# A nanobody interface on plastocyanin from Isosphaeraceae

An arginine projecting from a strand, two positions along from a glutamate, was the most distinctive feature of the site examined here on plastocyanin from Isosphaeraceae. A nanobody directed at this surface was altered by single substitutions, each made in the best design up to that point, called the current lead. Every statement about binding, like every structure described, came from computation rather than measurement.

Target sequence: MKYLFLFPAACVLILVGSPRGSAAEQNGDNPSETKAITVTAKSLSFDPKKLEVHVGDTVVWTNQARTKHTATSDDEGKTFDTNEIAPGKSSKSVKFEREGEFRYHCKVHGKTMSGTIVVKARAK

Starting nanobody: QVQLQESGGGLVQAGGSLRLSCAASGSISDDYSMTWYRQAPGKQREWVATMFGDGETFYASSVEGRFTLSRDNAKNTVYLQMNSLKPEDTAVYYCNLYDNGDDYWGQGTQVTVSS

Predicted complex (target, then binder):
Amino acid sequence: MKYLFLFPAACVLILVGSPRGSAAEQNGDNPSETKAITVTAKSLSFDPKKLEVHVGDTVVWTNQARTKHTATSDDEGKTFDTNEIAPGKSSKSVKFEREGEFRYHCKVHGKTMSGTIVVKARAK
Amino acid sequence: QVQLQESGGGLVQAGGSLRLSCAASGSISDDYSMTWYRQAPGKQREWVATMFGDGETFYASSVEGRFTLSRDNAKNTVYLQMNSLKPEDTAVYYCNLYDNGDDYWGQGTQVTVSS
Repeated sequence: MKYLFLFPAACVLILVGSPRGSAAEQNGDNPSETKAITVTAKSLSFDPKKLEVHVGDTVVWTNQARTKHTATSDDEGKTFDTNEIAPGKSSKSVKFEREGEFRYHCKVHGKTMSGTIVVKARAK
Repeated sequence: QVQLQESGGGLVQAGGSLRLSCAASGSISDDYSMTWYRQAPGKQREWVATMFGDGETFYASSVEGRFTLSRDNAKNTVYLQMNSLKPEDTAVYYCNLYDNGDDYWGQGTQVTVSS
């Protein structure tokens, strides 16, 4: 038995595009681009309570409540502390420089007003 | 008062698998997180993975694709399935439950991966 020949003509469609999918993905996907993200401090909560960011991103807390708030990391503020955010004001920017899970709370209202920033490694 | 019971540690060859368990007893809100940390001798404690009460999971880049969190809500238990283990995964693994501002810690379970 044998063989077949093969070519139906050029319509065989050596349609192959070149196998460059990965290159396009590298250029089209910009997870390496840093972002500035806002968390809203409400009366007794942070919104969102759980925030995913990437290494190099910054976060700002905006106080939309009538009382003072802070966003203070649960290590007594060693990792970050916005200090007092007056009603209607925003915090300084906080930059996250390593991957990890960073729990925080409002010092004014205690740890029941809490949130978590999850920092993921940035694609290279 | 919440208590945590860890299990599943042990000795395994490189490339092998282990499953760690962290069972919580007591009253837990819907808005908790359970986190695995690990600490090798002479190193700082390292974040490994977190599961939130809504089921969302996050992993450190060093374990990406090899470790998987799952849970059994009826047992209040979170599992860490560790596949393709490497000698550098050798550490004491600690379970942490964070609920409503309270931290609870397990005693740690040793994982040893031999080459």

Residues were numbered sequentially along each chain, not by an antibody scheme. In the starting model, that arginine, target R103, was met by binder T35, N96, Y98 and D103, while target E101 accepted hydrogen bonds from binder T35, Y37 and T50. The binder's aromatic W47, F52 and F58 gathered around target V118, and its acidic D31, D54 and E56 reached toward target K49 and K50.

## The CDR3 loop beside target K111

The substitution G101→D, in the binder's CDR3, sent computed binding sharply down. The glycine had only grazed target K111, and the mutant could not be placed on the target with confidence. An aspartate near a lysine might seem attractive, but glycine fits tight spaces and allows backbone shapes that other residues resist. Either property may have mattered, although the contacts did not establish a cause. The starting design remained the current lead.

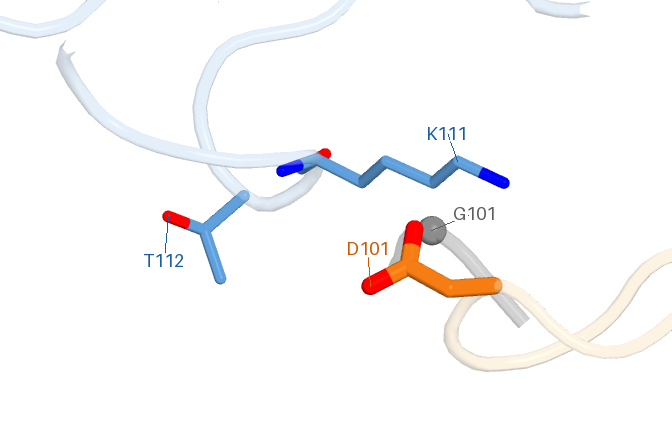
Binder G101→D near target K111 and T112, with the old side chain in gray, the new one in orange and target residues in blue. Each close-up shows one of several predicted models, with close polar atoms joined by dashes; some don't hold up in repeat predictions, and the text doesn't count them.

## CDR2 across the target strands

With D54→R in CDR2, the mutant ranked lower and was set aside. Binder D54 had formed a salt bridge with target K50, whereas the arginine found no lasting partner. Loss of the charge pair was the simplest explanation, possibly compounded by bringing a positive side chain near a lysine.

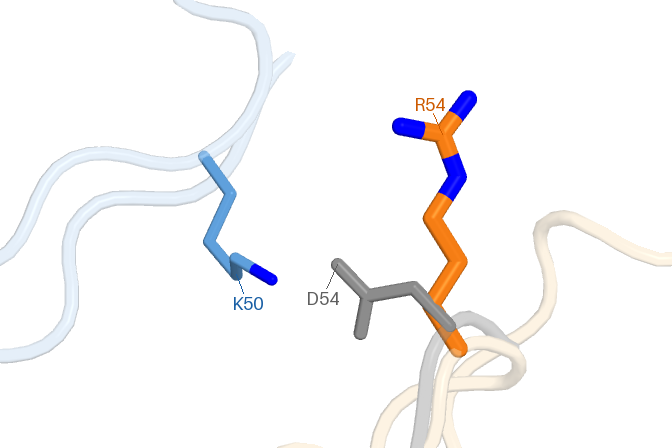
Binder D54→R beside target K50.

T50→Y was computed to be strongly unfavorable. The binder's threonine had rested against target E101 and hydrogen-bonded to it, but with tyrosine no reliable arrangement of the complex emerged. Both residues carry a hydroxyl, yet tyrosine holds it at the far end of a ring, probably too far out for a partner so close. Threonine was retained.

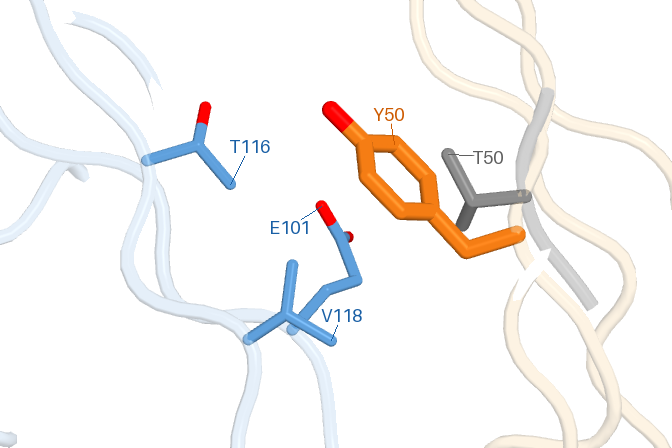
Binder T50→Y with target E101, T116 and V118.

The F52→M mutant ranked far below the current lead and was discarded. Binder F52 had lain against target K50, T116 and V118, while the methionine version had no dependable placement. Methionine is also hydrophobic, so the result suggested that this patch favored the broad, rigid face of a ring over a flexible chain.

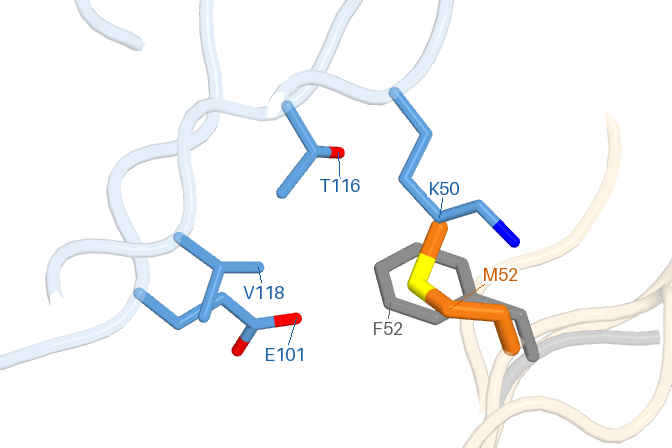
Binder F52→M, with the mutant laid onto the earlier design's pose, near target K50, E101, T116 and V118.

## The surroundings of target R103 and K50

Computed binding went up with Y98→W in CDR3, and this mutant became the current lead. The tyrosine had leaned on target R103 and hydrogen-bonded to target D74. Tryptophan gave up that bond, stayed against the arginine and extended to target S114; elsewhere, binder S33 gained a hydrogen bond to target R103. Aromatic rings pair well with the flat, charged end of arginine, and the wider coverage, together with the new serine contact, plausibly outweighed the lost bond.

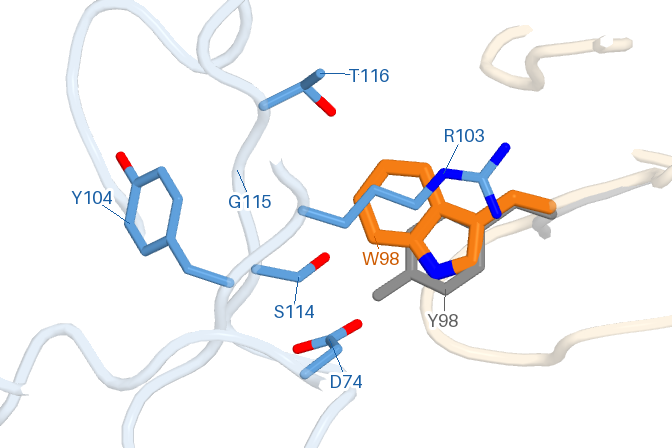
Binder Y98→W among target D74, R103, Y104, S114, G115 and T116.

D54→Y was predicted to be harmful, so the aspartate stayed. The salt bridge to target K50 disappeared, and the tyrosine made no consistent contact in its place. Since a neutral residue had now lowered the ranking as arginine had, the missing negative charge seemed a better common explanation than repulsion alone.

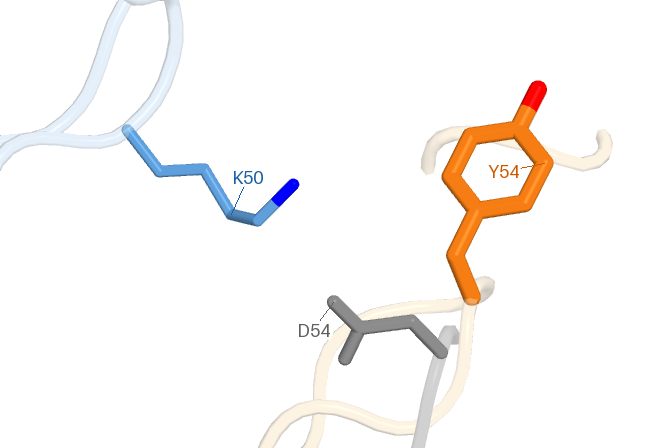
Binder D54→Y beside target K50.

W98→F left computed binding essentially unchanged. Phenylalanine touched target R103 and S114, as tryptophan had. Binder S33 and T35 lost their hydrogen bonds to target R103 and binder F52 lost contact with target V118, while binder E56 settled against target K50. The smaller ring appeared adequate in this background, though the contacts did not show why those losses cost so little. The current lead kept W98.

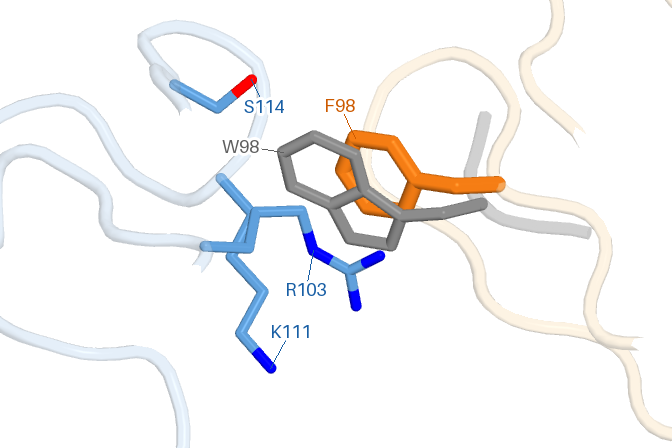
Binder W98→F, with the old binder laid onto the new pose, near target R103, K111 and S114.

## Loop positions at the rim

G53→D, in CDR2, ranked higher and was carried forward alongside W98. Neither the glycine nor the aspartate maintained contact with the target, so no direct interaction explained the gain. The aspartate may have restrained the loop or added useful negative charge in the general vicinity of the target's lysines, but both ideas remained conjecture.

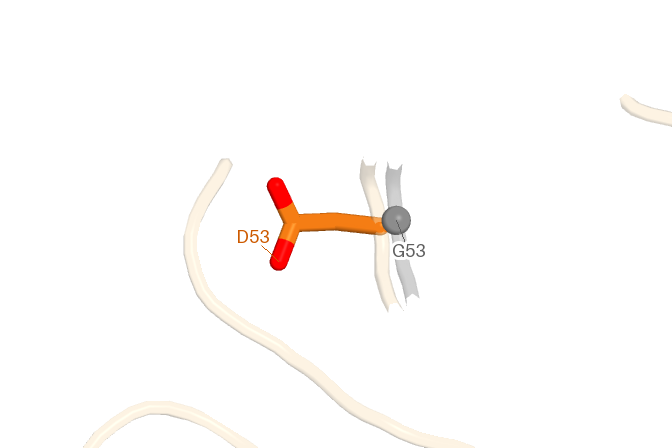
Binder G53→D, with no target residue close enough to be drawn.

A large fall in computed binding followed N100→D in CDR3. The binder's asparagine had brushed target K111 and T112, and the aspartate retained only a faint contact with T112. So small a difference did not account for the outcome. The two side chains are nearly the same shape, which pointed tentatively to the new charge or to a role for the amide within the loop. N100 was kept.

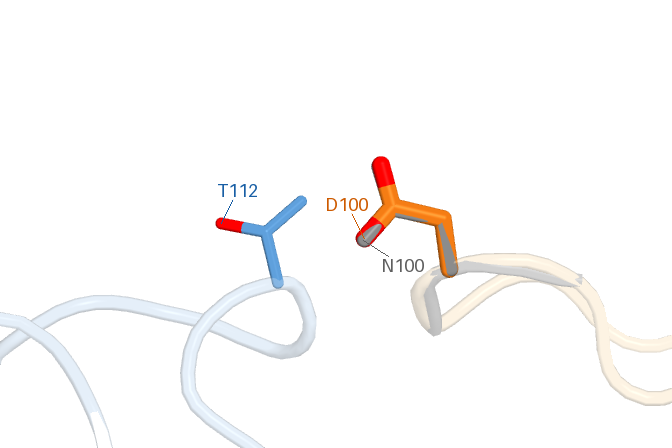
Binder N100→D, with the old binder laid onto the new pose, beside target T112.

## The strand face around target V118, E101 and R103

F52→D was predicted to be severely harmful and was not adopted. The phenylalanine had covered target K50, T116 and V118, and without it the binder's position became uncertain. Although a lysine was close by, the patch also offered the nonpolar surfaces of valine and threonine. A short carboxylate would probably cover these poorly and be costly to remove from water.

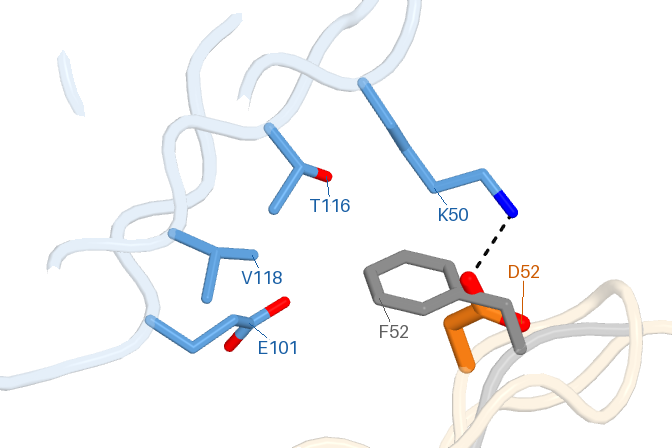
Binder F52→D with target K50, E101, T116 and V118.

The CDR1 substitution T35→S was computed to be favorable, and it joined D53 and W98 in the current lead. Serine hydrogen-bonded to target E101 and R103 just as threonine had, so the partners alone did not explain the improvement. Removing the methyl group while keeping the hydroxyl may have eased crowding or allowed better bonding geometry between the two charged residues.

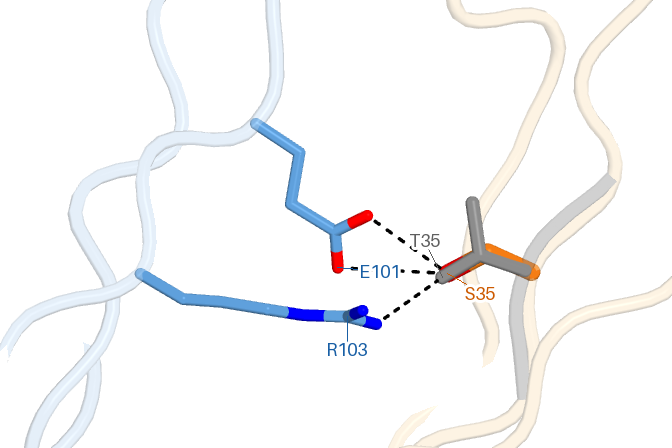
Binder T35→S, with the old binder laid onto the new pose, beside target E101 and R103.

Reversing a CDR3 charge with D103→R brought computed binding down. The binder's aspartate had formed a salt bridge with target R103, which happened to share its number; the new arginine had no stable target contact, and the nanobody shifted. Binder D31 no longer rested on target K49 and gained a salt bridge with target R103, binder W98 met target D74, and binder G101 gained a backbone hydrogen bond with target K111. Meanwhile, the hydrogen bonds from binder S35 to target R103 and from binder Y37 to target E101 were lost. The new contacts apparently failed to compensate for the disrupted central network, and D103 was retained.

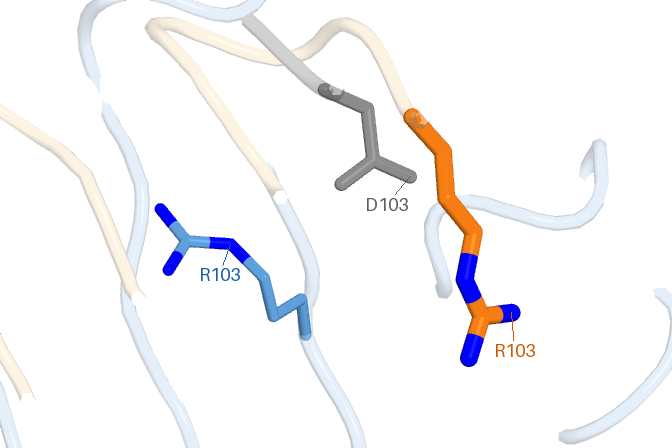
Binder D103→R beside the target's own R103.

## Polar contacts of CDR2

E56→D was predicted to be harmless, with no clear gain, and the current lead kept its glutamate. Both side chains lay against target K50 and formed a salt bridge with it. A flexible lysine can often accommodate a partner shorter by one methylene group, which may explain the tolerance.

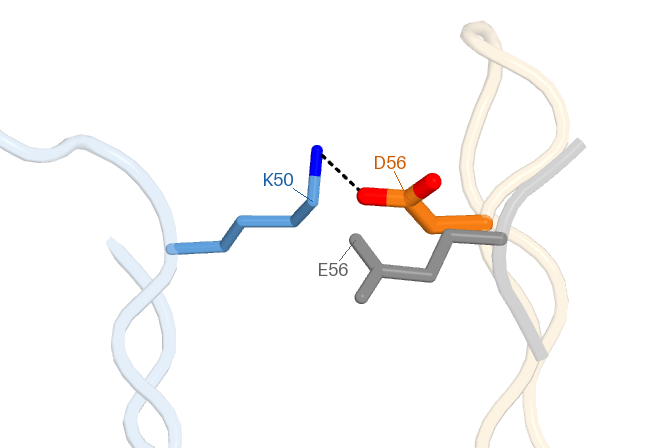
Binder E56→D beside target K50.

The T50→N mutant ranked lower and was dropped. Like threonine, asparagine touched target E101 and hydrogen-bonded to it, so no missing contact accounted for the decline. Taken with the larger loss for tyrosine, the result suggested a confined position in which a compact hydroxyl-bearing residue fitted better than longer polar ones.

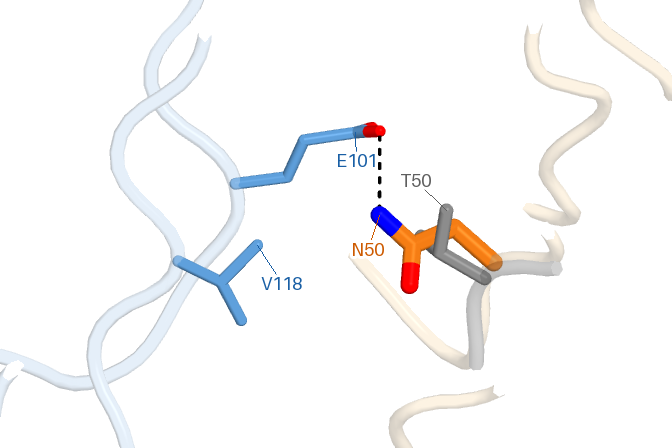
Binder T50→N with target E101 and V118.

## Side chains facing target R103 and T116

W98→F, now made in a lead carrying D53 and S35, was computed to be strongly unfavorable. Here tryptophan had spanned target R103, S114 and G115, whereas phenylalanine reached only R103, and binder S33 lost its hydrogen bond to that arginine. The same substitution had been neutral earlier. The intervening changes may have seated the binder so that it relied more on the larger ring, although neither could be singled out. Tryptophan stayed, and the comparison showed that predicted tolerance in one background need not transfer to another.

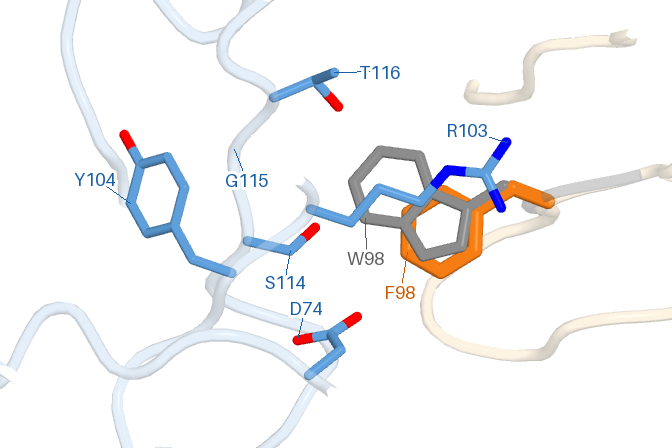
Binder W98→F among target D74, R103, Y104, S114, G115 and T116.

Computed binding dropped steeply with W98→Q, which was not carried forward. Glutamine remained against target R103 and hydrogen-bonded to both it and target D74, but gave up the tryptophan's contacts with target S114 and G115. The binder also moved, and its D31 ceased to rest on target K49. Tyrosine and glutamine had each bonded to target D74 and each ranked below tryptophan, suggesting that broad surface coverage was worth more here than added hydrogen bonds.

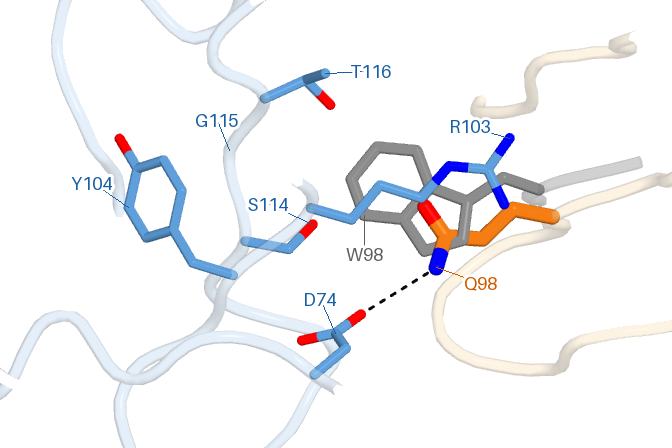
Binder W98→Q among target D74, R103, Y104, S114, G115 and T116.

With F52→S, the mutant ranked far lower, and phenylalanine was again retained. The ring had bridged target K50, T116 and V118, while the serine mutant yielded no trustworthy model of the complex. Flexible nonpolar, charged and small polar replacements had thus all fared badly, consistent with a need for the ring's size and shape.

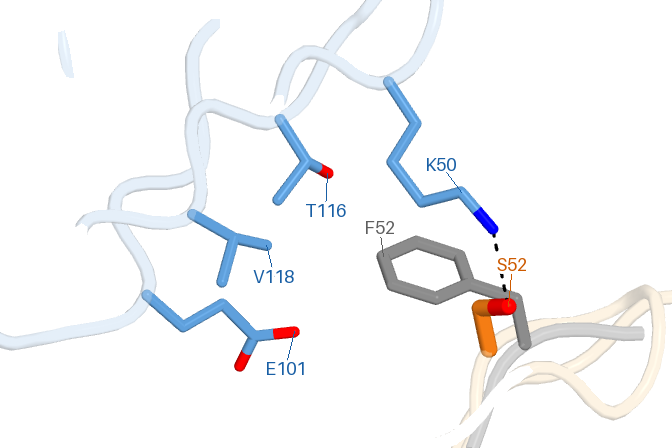
Binder F52→S with target K50, E101, T116 and V118.

S35→Y was predicted to be highly harmful, leaving the current lead unchanged. Serine had hydrogen-bonded to target E101 and R103, but the tyrosine mutant could not be positioned with any assurance. Serine had outranked threonine here and tyrosine fell far behind, an order that suggested room for a hydroxyl and little else.

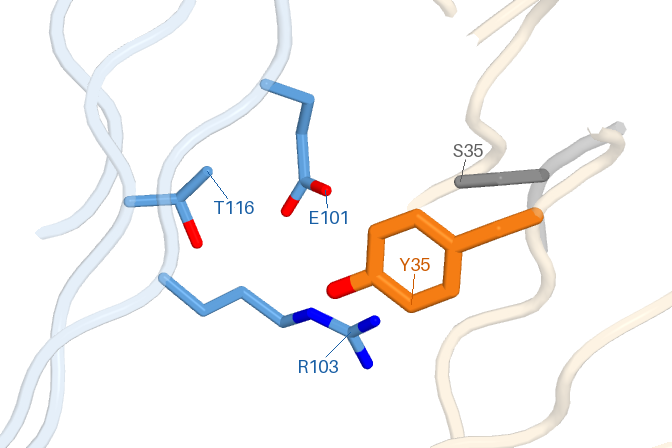
Binder S35→Y with target E101, R103 and T116.

## What the site favored in a binder

The best design overall combined T35→S, G53→D and Y98→W. It ranked far above the starting nanobody, and its interface was predicted with confidence.

Final nanobody: QVQLQESGGGLVQAGGSLRLSCAASGSISDDYSMSWYRQAPGKQREWVATMFDDGETFYASSVEGRFTLSRDNAKNTVYLQMNSLKPEDTAVYYCNLWDNGDDYWGQGTQVTVSS

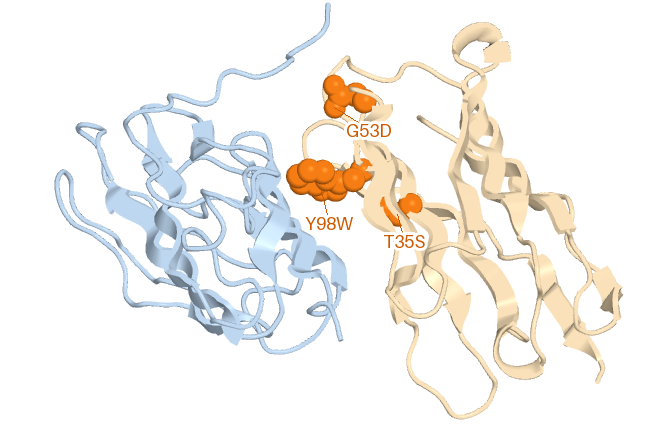
The whole final complex, with the target in pale blue, the binder in pale orange and the side chains that differ from the start as orange spheres.

The predictions favored a close-fitting polar network around target E101 and R103. Small hydroxyl-bearing residues suited binder positions 35 and 50, serine and threonine respectively, while aspartate at binder position 103 supplied the arginine's countercharge. Binder S33, Y37 and N96 also took part, though they were never varied.

Beside this network, the models preferred aromatic surfaces: phenylalanine at binder position 52 over target K50, T116 and V118, and tryptophan at binder position 98 across target R103, S114 and G115. Binder W47 and F58 added cover around target V118, and binder S61 and E64 paired with target E99 and K120 respectively, all without being tested by substitution. Target K50 was best served by acidic partners, with aspartate at binder position 54 and either acid at 56. Aspartate was also favored at binder position 53, despite having no steady partner.

The predictions argued against larger residues at binder positions 35 and 50, loss of the ring at 52, a smaller side chain at 98 in the final background, and replacement of the acids at 54 and 103. They also gave no support to adding negative charge indiscriminately: binder N100 and G101 scarcely met the target, yet aspartate at either position sharply lowered computed binding.